# Designing a minibinder against HypA

An exposed strand edge poses a chemical problem: its backbone can form hydrogen bonds with a binder, but water already offers the same bonds, so the surrounding side chains have to make the exchange worthwhile. The site on the bacterial hydrogenase maturation factor HypA sets such an edge beside a helix, with a mix of greasy, polar and charged groups.

The target sequence: MHELSIAQNIMDIVNEQLSVNNLSRVTKIGMRIGKLAAIEPASLKFCFEIIARDTKAEGAVLEIDSVPIRYRCNDCQLDFILDELDFICPNCMRNRLEIISGRELQVVEMEAY

The starting binder, 88 residues long: GQAEYEAEVEAEAEAIIEAMAAASPEENVERSESITRAPLKPGWFYVIFVVRPRPQGGDEERRARILQFQVNPAVGARLIERLGLELQ

Predicted starting complex, target first:
């Protein structure tokens, strides 16, 4: 149900922009979703497809850009991209990494008419 | 430090302004900017840029493009100042 709640929020964002801009239909919705957001893209797309039926968003393409986890070591001042949660710096082997990106959940673009 | 943070805020605001310019190089479009709360990230804002085609004497279906830049309050405040916006 996490993805369903997010899909409903996306629909609210879309409806607001269609209304404010006096637009009839959205055809494309672009998103940035970080790997740490714990969102399965296929599940989100499925949920959105269902709630978009019989609305101004029916048939819209939901394009998702996956954002990797980026860390910075507070001692080395080096940045790393890791596929999983790990706070051990690969350079100094201390537990000094901090997450600097990877939690994104945002609508970045829409195309509408 | 504070100076580094402020430089990062300015750089992000500048990057967003450059992205808006790159998205609408043509003269035959209508442009608007606004700012609203970001429902998917409480405490943050969307700075919204809309590019709409103007009529060109035909009825061809022309798509509007809506860009949303999710920003923290500091970047939002900087963009409000730079773009003359009001929070809704």
């Amino acid at each position: 149900m996490h993805e369903l709640s997010i899909a409903q929020n996306i629909m609210d964002i879309v409806n607001e922009q269609l209304s404010v801009n006096n637009l009839s239909r959205v055809t494309k919705i672009g998103m940035r979703i970080g790997k740490l957001a714990a969102i399965e893209p296929a599940s989100l797309k499925f949920c959105f497809e269902i709630i978009a039926r019989d609305t101004k968003a029916e048939g819209a393409v939901l394009e998702i850009d996956s954002v990797p986890i980026r860390y910075r070591c507070n001692d080395c001042q080096l940045d790393f991209i890791l596929d999983e949660l790990d706070f051990i710096c690969p350079n100094c082997m201390r537990n000094r990494l901090e997450i600097i990106s990877g939690r994104e959940l945002q609508v970045v673009e829409m195309e509408a008419y | 430090g504070q100076a580094e943070y402020e430089a990062e805020v300015e750089a992000e605001a500048e990057a967003i302004i450059e992205a808006m310019a790159a998205a609408s190089p043509e003269e035959n479009v209508e442009r608007s900017e606004s700012i609203t709360r970001a429902p998917l990230k409480p405490g943050w804002f969307y700075v919204i840029f809309v590019v709409r085609p103007r009529p060109q004497g035909g009825d061809e279906e022309r798509r509007a493009r809506i860009l949303q830049f999710q920003v923290n309050p500091a970047v939002g405040a900087r963009l409000i100042e730079r773009l003359g916006l009001e929070l809704q």

Nothing here is measured in a lab: both the structures and the outcomes come from computation. Each step makes mutations in the template, meaning the best binder so far, and is judged against it. Residues belong to the binder unless assigned to the target.

1. How does I66V+L67K change binding? Both positions lie in the binder's third strand, which pairs with the target's edge. I66 packs against target Q17 and M110, and L67 against target E109. Predicted binding erodes sharply, and the complex has no reliable arrangement. Lysine might seem a natural partner for glutamate, but there is no sign of a benefit, and neither mutation can be blamed alone.

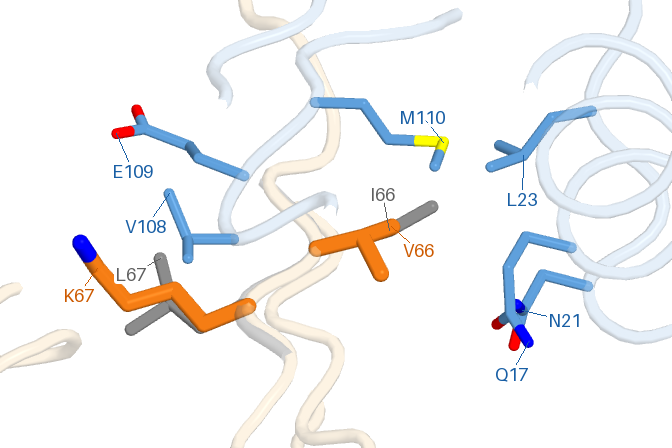
I66V+L67K near target Q17, E109 and M110, with old side chains in gray, new ones in orange and target residues in blue. Dashes in these pictures mark polar contacts in a single prediction; the text counts only contacts that most of the models share.

2. Would V50G+R62Y lose grip on the target? V50, in the second strand, rests on target N21, while loop residue R62 only grazes target Y113. Yes, the grip is predicted to loosen. Y62 stays peripheral and G50 makes no lasting contact. Glycine removes a packing surface and favors strands poorly, which may explain the decline.

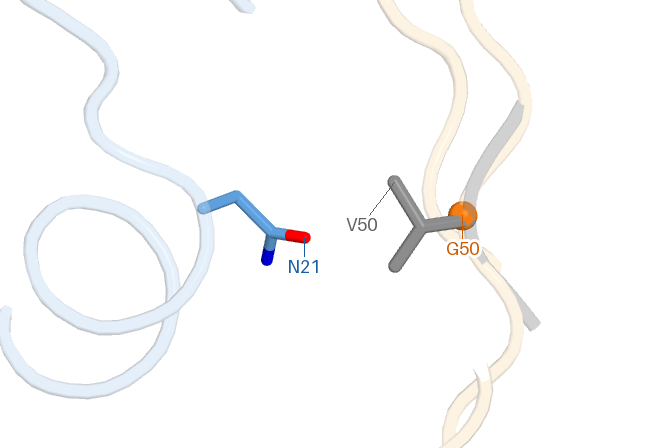
V50G beside target N21.

3. Does I66Y+L67Y leave binding intact? These are again the strand residues that meet target Q17, M110 and E109. No, modelled binding is badly impaired, with no trustworthy placement of the binder. Neighboring aromatic rings may be too bulky for the seam between the proteins.

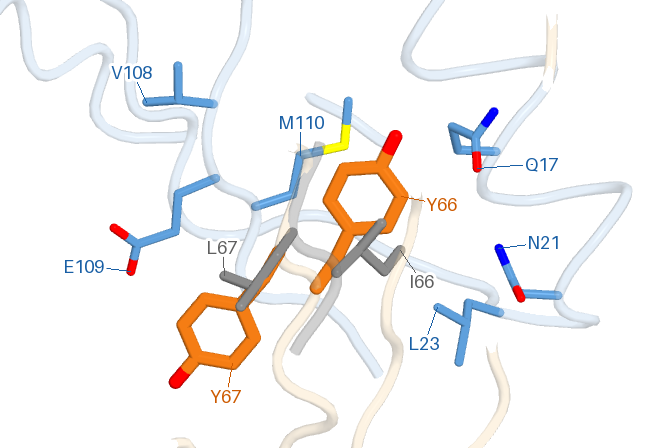
I66Y+L67Y near target Q17, E109 and M110.

4. Does P39I+Q70E improve binding, or is it a liability? Loop residue P39 lies against I13 of the target helix, and third-strand Q70 packs against and hydrogen-bonds to target Q106. It's a predicted liability. E70 keeps the bond but loses the packing, I39 drifts from the target, and neighboring L40 loses target N9 and I13. R37 gains a bond to target N21, but proline's rigidity may have been holding the loop in place.

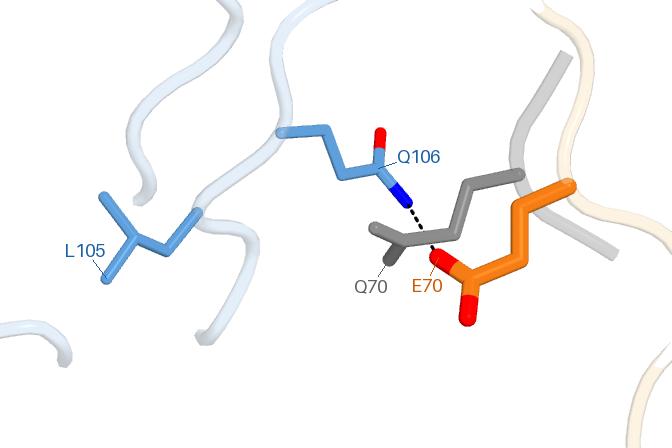
Q70E beside target L105 and Q106.

5. What does E61M+R65F do to binding? Loop residue E61 packs against and hydrogen-bonds to target Y113, and third-strand R65 forms a salt bridge with target E109. Computed binding falls steeply, leaving the binder's position uncertain. Neither greasy replacement can reproduce those polar interactions, which is a plausible cause.

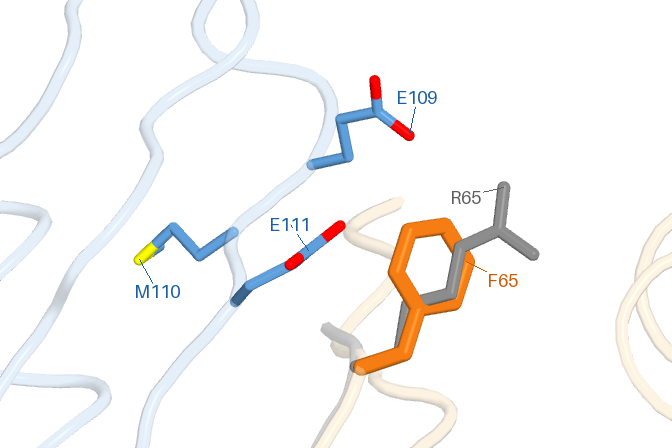
R65F near target E109, M110 and E111.

6. Would R63E+I66Q have a weaker hold? Loop residue R63 touches target T27 and pairs with the charge of target E111, while I66 covers target Q17 and M110. Yes, a much weaker hold is predicted, and no convincing complex emerges. Putting an acid near an acid and a polar amide against methionine could each contribute.

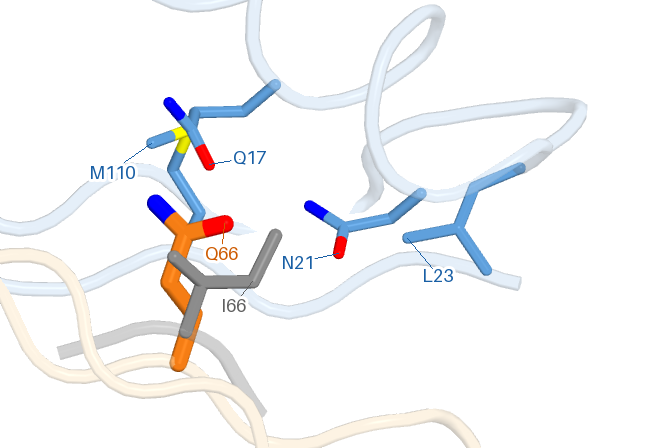
I66Q near target Q17 and M110, with the variant laid onto the template's pose.

7. Does binding survive I48L+A64I? Second-strand I48 packs against target Q17. A64, in the third strand, meets target L23 and pairs its backbone with target A112. No, expected binding drops heavily, and the binder finds no dependable fit. Isoleucine may crowd a space suited to alanine, though the reshaped side chain at 48 could also matter.

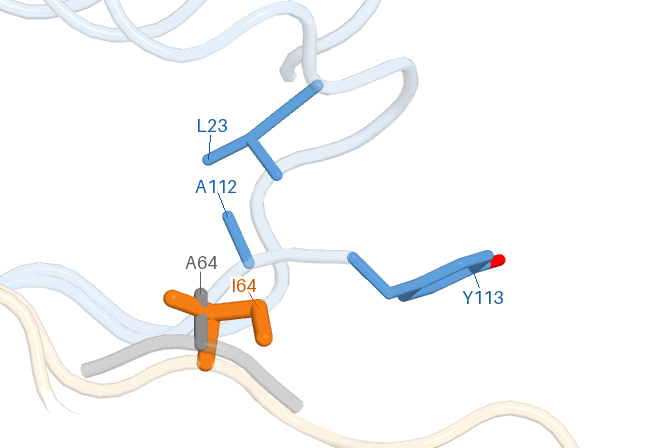
A64I near target L23, A112 and Y113.

8. Is V50N+R63F a help or a hindrance? V50 sits on target N21, and R63 reaches target T27 and E111. It's a major hindrance in the prediction, which settles on no clear binding mode. Phenylalanine cannot form the salt bridge, and asparagine suits a strand less well than valine, but their effects cannot be separated.

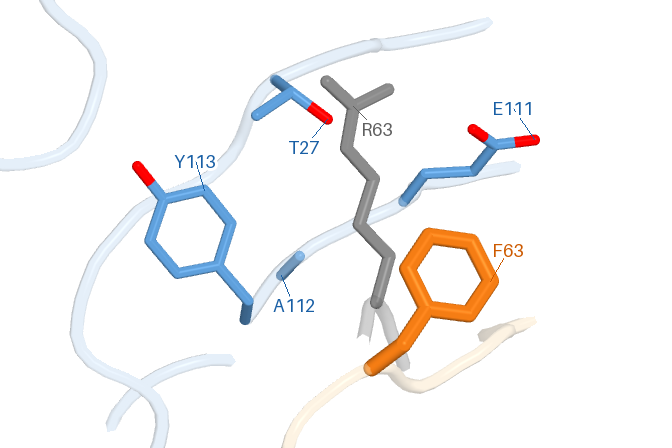
R63F near target T27, E111 and Y113.

9. How does R52L+Q70Y affect binding? Second-strand R52 brushes target N21, and Q70 both packs and hydrogen-bonds with target Q106. Predicted binding erodes. L52 barely reaches target L23, Y70 keeps the packing without the bond, and R63 leaves target T27. The lost bond may contribute, since a ring cannot copy the geometry of glutamine's amide.

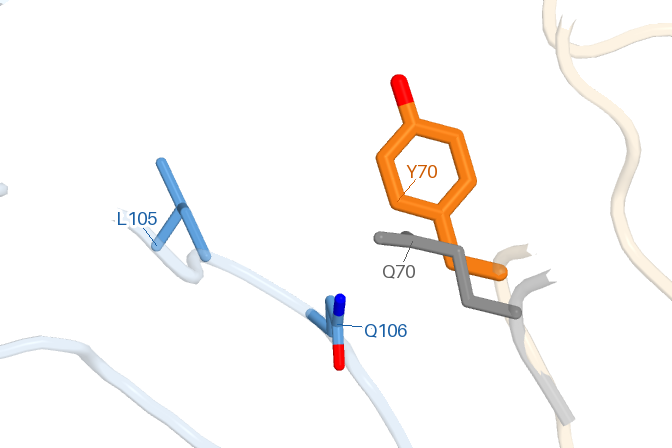
Q70Y beside target L105 and Q106.

10. Would R62H+R65F loosen the binder's grip? R62 skims target Y113, and R65 makes the salt bridge to target E109. Yes, the modelled grip loosens greatly. H62 remains marginal, while F65 lies against target E109 and E111 with no charge to offer them. P39 also loses target I13, and Q70 its bond to target Q106. Both variants containing R65F fare badly, suggesting that this acidic patch prefers a positive partner.

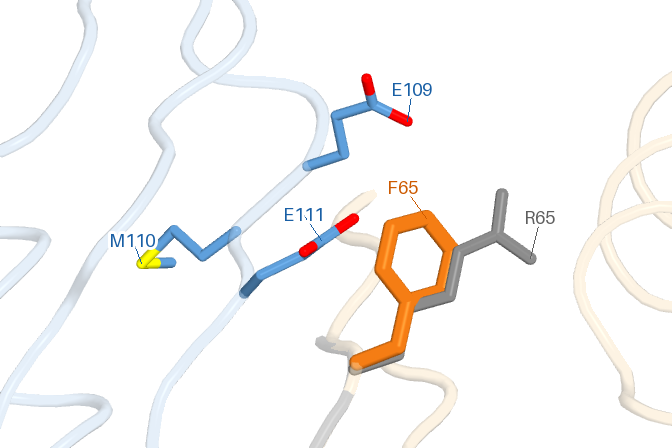
R65F near target E109, M110 and E111.

11. Does R52Q+I66P preserve binding? R52 lightly touches target N21, while I66 packs against target Q17 and M110 and pairs with the latter's backbone. No, predicted binding suffers severely, and no credible docked structure remains. Proline lacks a backbone NH and distorts strands, so it probably disrupts the pairing.

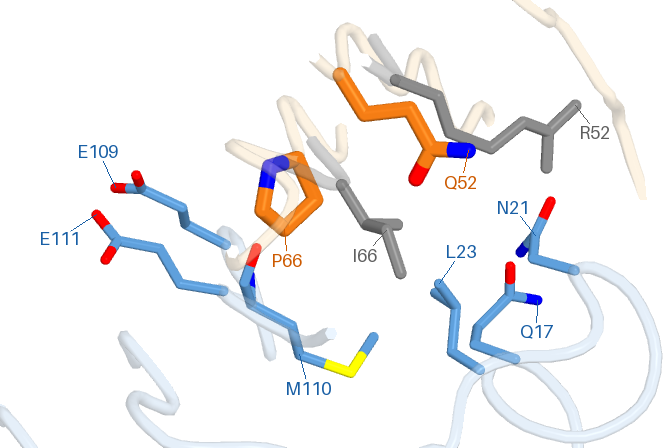
I66P+R52Q near target Q17, N21 and M110, with the variant overlaid on the template's pose.

12. Is R52Y+E61D an improvement or a liability? R52 sits at the fringe of target N21, and E61 bonds to and packs against target Y113. It's a computed liability. Y52 only skims target N21 and L23, D61 holds no steady contact, and R63 slips off target T27. Aspartate keeps the charge but is a carbon shorter, perhaps too short to reach the tyrosine.

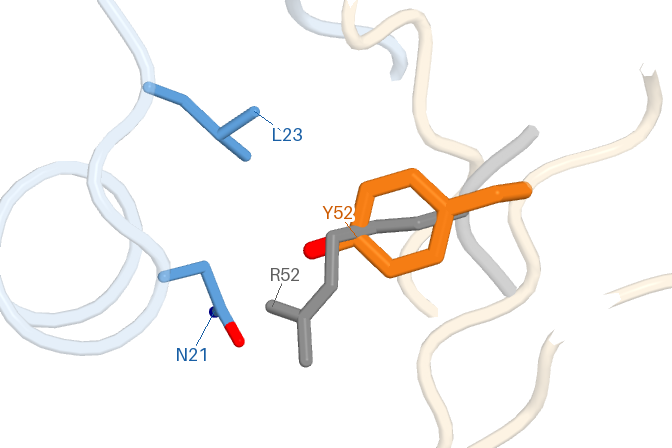
R52Y beside target N21 and L23.

13. How does binding respond to Y46W+I66V? Second-strand Y46 hydrogen-bonds to the backbone of target V107, and I66 rests on target Q17 and M110. Predicted binding deteriorates sharply, with the pose left unresolved. Tryptophan may be too large here, and valine offers less surface than isoleucine, but there are no reliable contacts to test either idea against.

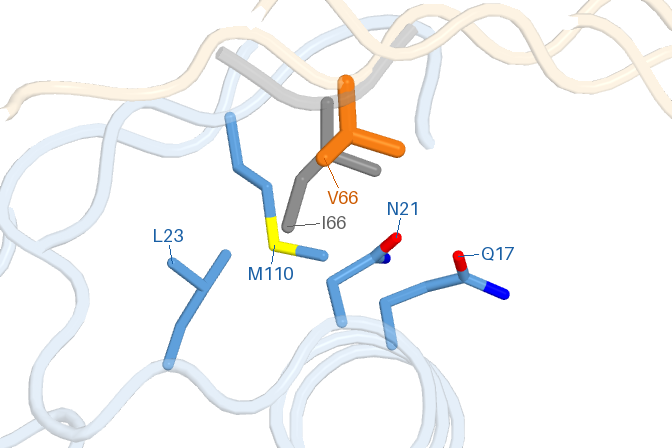
I66V near target Q17, N21 and M110.

14. Would T36V+Q68F lose hold of the target? First-strand T36 grazes target E16. Q68, in the third strand, packs against target V108 and M110 and bonds to the backbones of target V107 and V108. No, the hold is predicted to tighten greatly, and this becomes the template. F68 gives up the bond to target V107 but keeps the strand pairing, and it packs against target I13, Q17 and V107 through M110. Nearby packing shifts, with L40 moving from target I13 to I6 and I66 leaving target Q17. V36 remains marginal, so the likelier explanation is the ring filling a largely greasy groove between helix and strand, though neither mutation is tried alone.

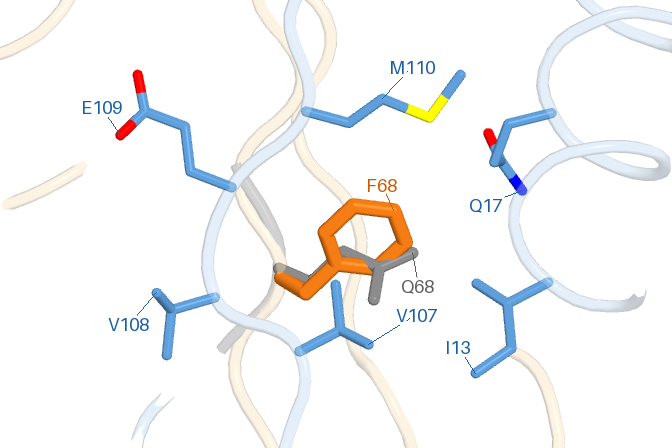
Q68F among target I13, Q17, V107, V108, E109 and M110.

15. Does A38D+Y46L leave binding intact? Loop residue A38 has no stable target contact, and Y46 now packs against target V107 as well as bonding to its backbone. Yes, and predicted binding improves, so both mutations join the template. L46 packs against target I13, which D38 just brushes. L40 regains target I13, I66 regains target Q17, and Q70 adds a bond to the backbone of target L105. The smaller leucine may let the interface settle around F68, although D38 could share the credit.

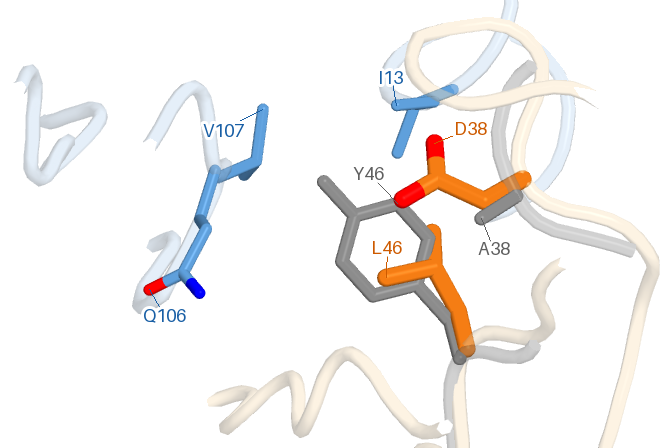
Y46L+A38D near target I13, Q106 and V107.

16. Does P55A+I66V help or hurt? Loop residue P55 makes no lasting target contact, and I66 touches target Q17 and M110. Neither; it's neutral in the prediction, and the template stays. A55 remains out of contact, while V66 loses target Q17 but keeps the packing and backbone bond with target M110. The losses in steps 1 and 13 may therefore reflect the accompanying mutations, or a less forgiving template.

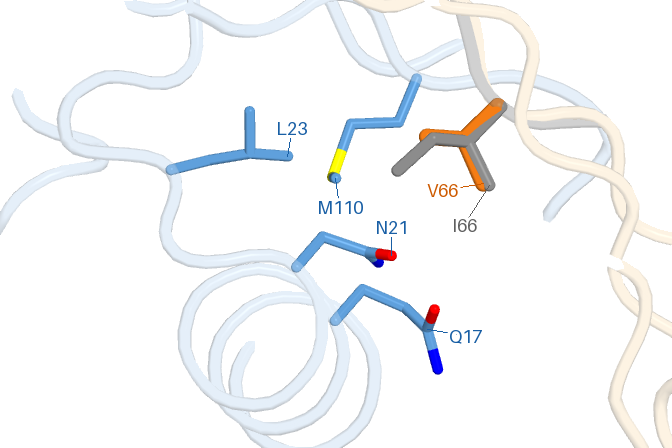
I66V near target Q17, N21 and M110.

17. How does L46Y+I48A change binding? L46 packs against target I13, and I48 against target Q17. Computed binding stays about as it is, and the template is kept. Y46 holds target I13 and now hydrogen-bonds to target Q17, which A48 scarcely reaches. The new bond may offset the lost packing, so tyrosine is workable at 46 in this setting.

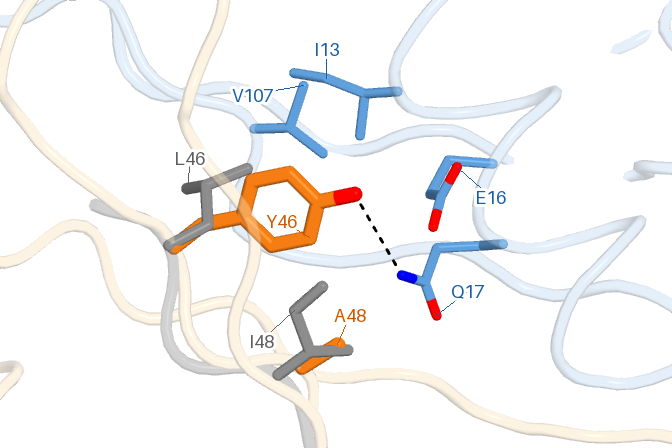
L46Y+I48A near target I13, E16, Q17 and V107.

18. Would V50T+I66L lose grip? V50 meets target N21, and I66 meets target Q17 and M110. No, the predicted grip is about the same, so the template stands. L66 retains isoleucine's contacts, T50 only grazes target N21, and E61 stops packing against target Y113. Both replacements stay close to the original size, which may be why they are tolerated.

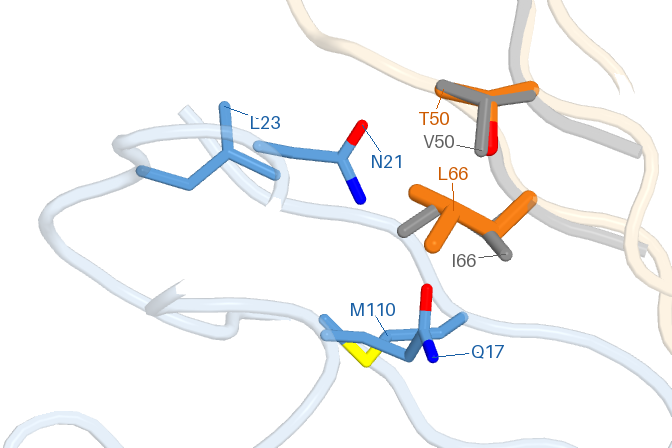
I66L+V50T near target Q17, N21 and M110.

The best design overall comes from step 15 and carries T36V+A38D+Y46L+Q68F. It is predicted to bind far better than the starting binder, with a confidently modelled interface.

Its sequence: GQAEYEAEVEAEAEAIIEAMAAASPEENVERSESIVRDPLKPGWFLVIFVVRPRPQGGDEERRARILFFQVNPAVGARLIERLGLELQ

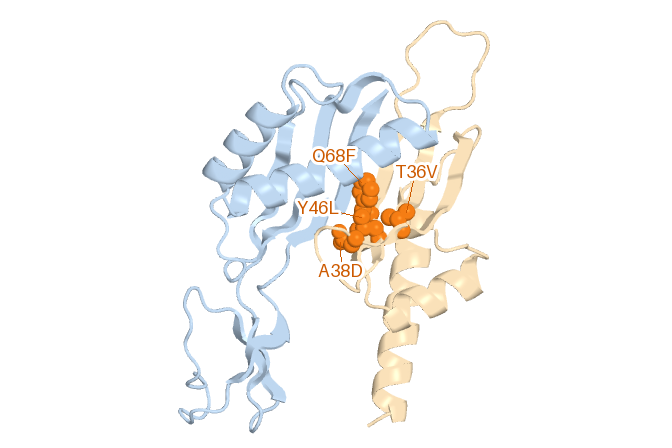
The whole final complex, with the target in pale blue, the binder in pale orange and side chains that differ from the start as orange spheres.

What does HypA want from a binder? The predictions favor a strand whose residues 64, 66 and 68 pair with the backbones of target A112, M110 and V108. Along it, they favor phenylalanine at 68 to span helix and strand, an aliphatic side chain at 66 (isoleucine, with valine or leucine tolerated once F68 and L46 are present), and small alanine at 64 beside target L23.

Against the target helix, the preferred surface is hydrophobic: P39 and L40 near target N9 and I13, L46 on target I13, and I48 and V50 by target Q17 and N21. Tyrosine at 46 also serves when paired with alanine at 48. Around the rim, the predictions favor keeping R65 opposite target E109, Q70 at target L105 and Q106, and the reach of E61 toward target Y113.

They argue against proline, glutamine or tyrosine at 66, phenylalanine at 65, extra bulk at 64, glycine or asparagine at 50, and replacing P39. Every mutation is tried with a partner, so these preferences remain inferences from pairs.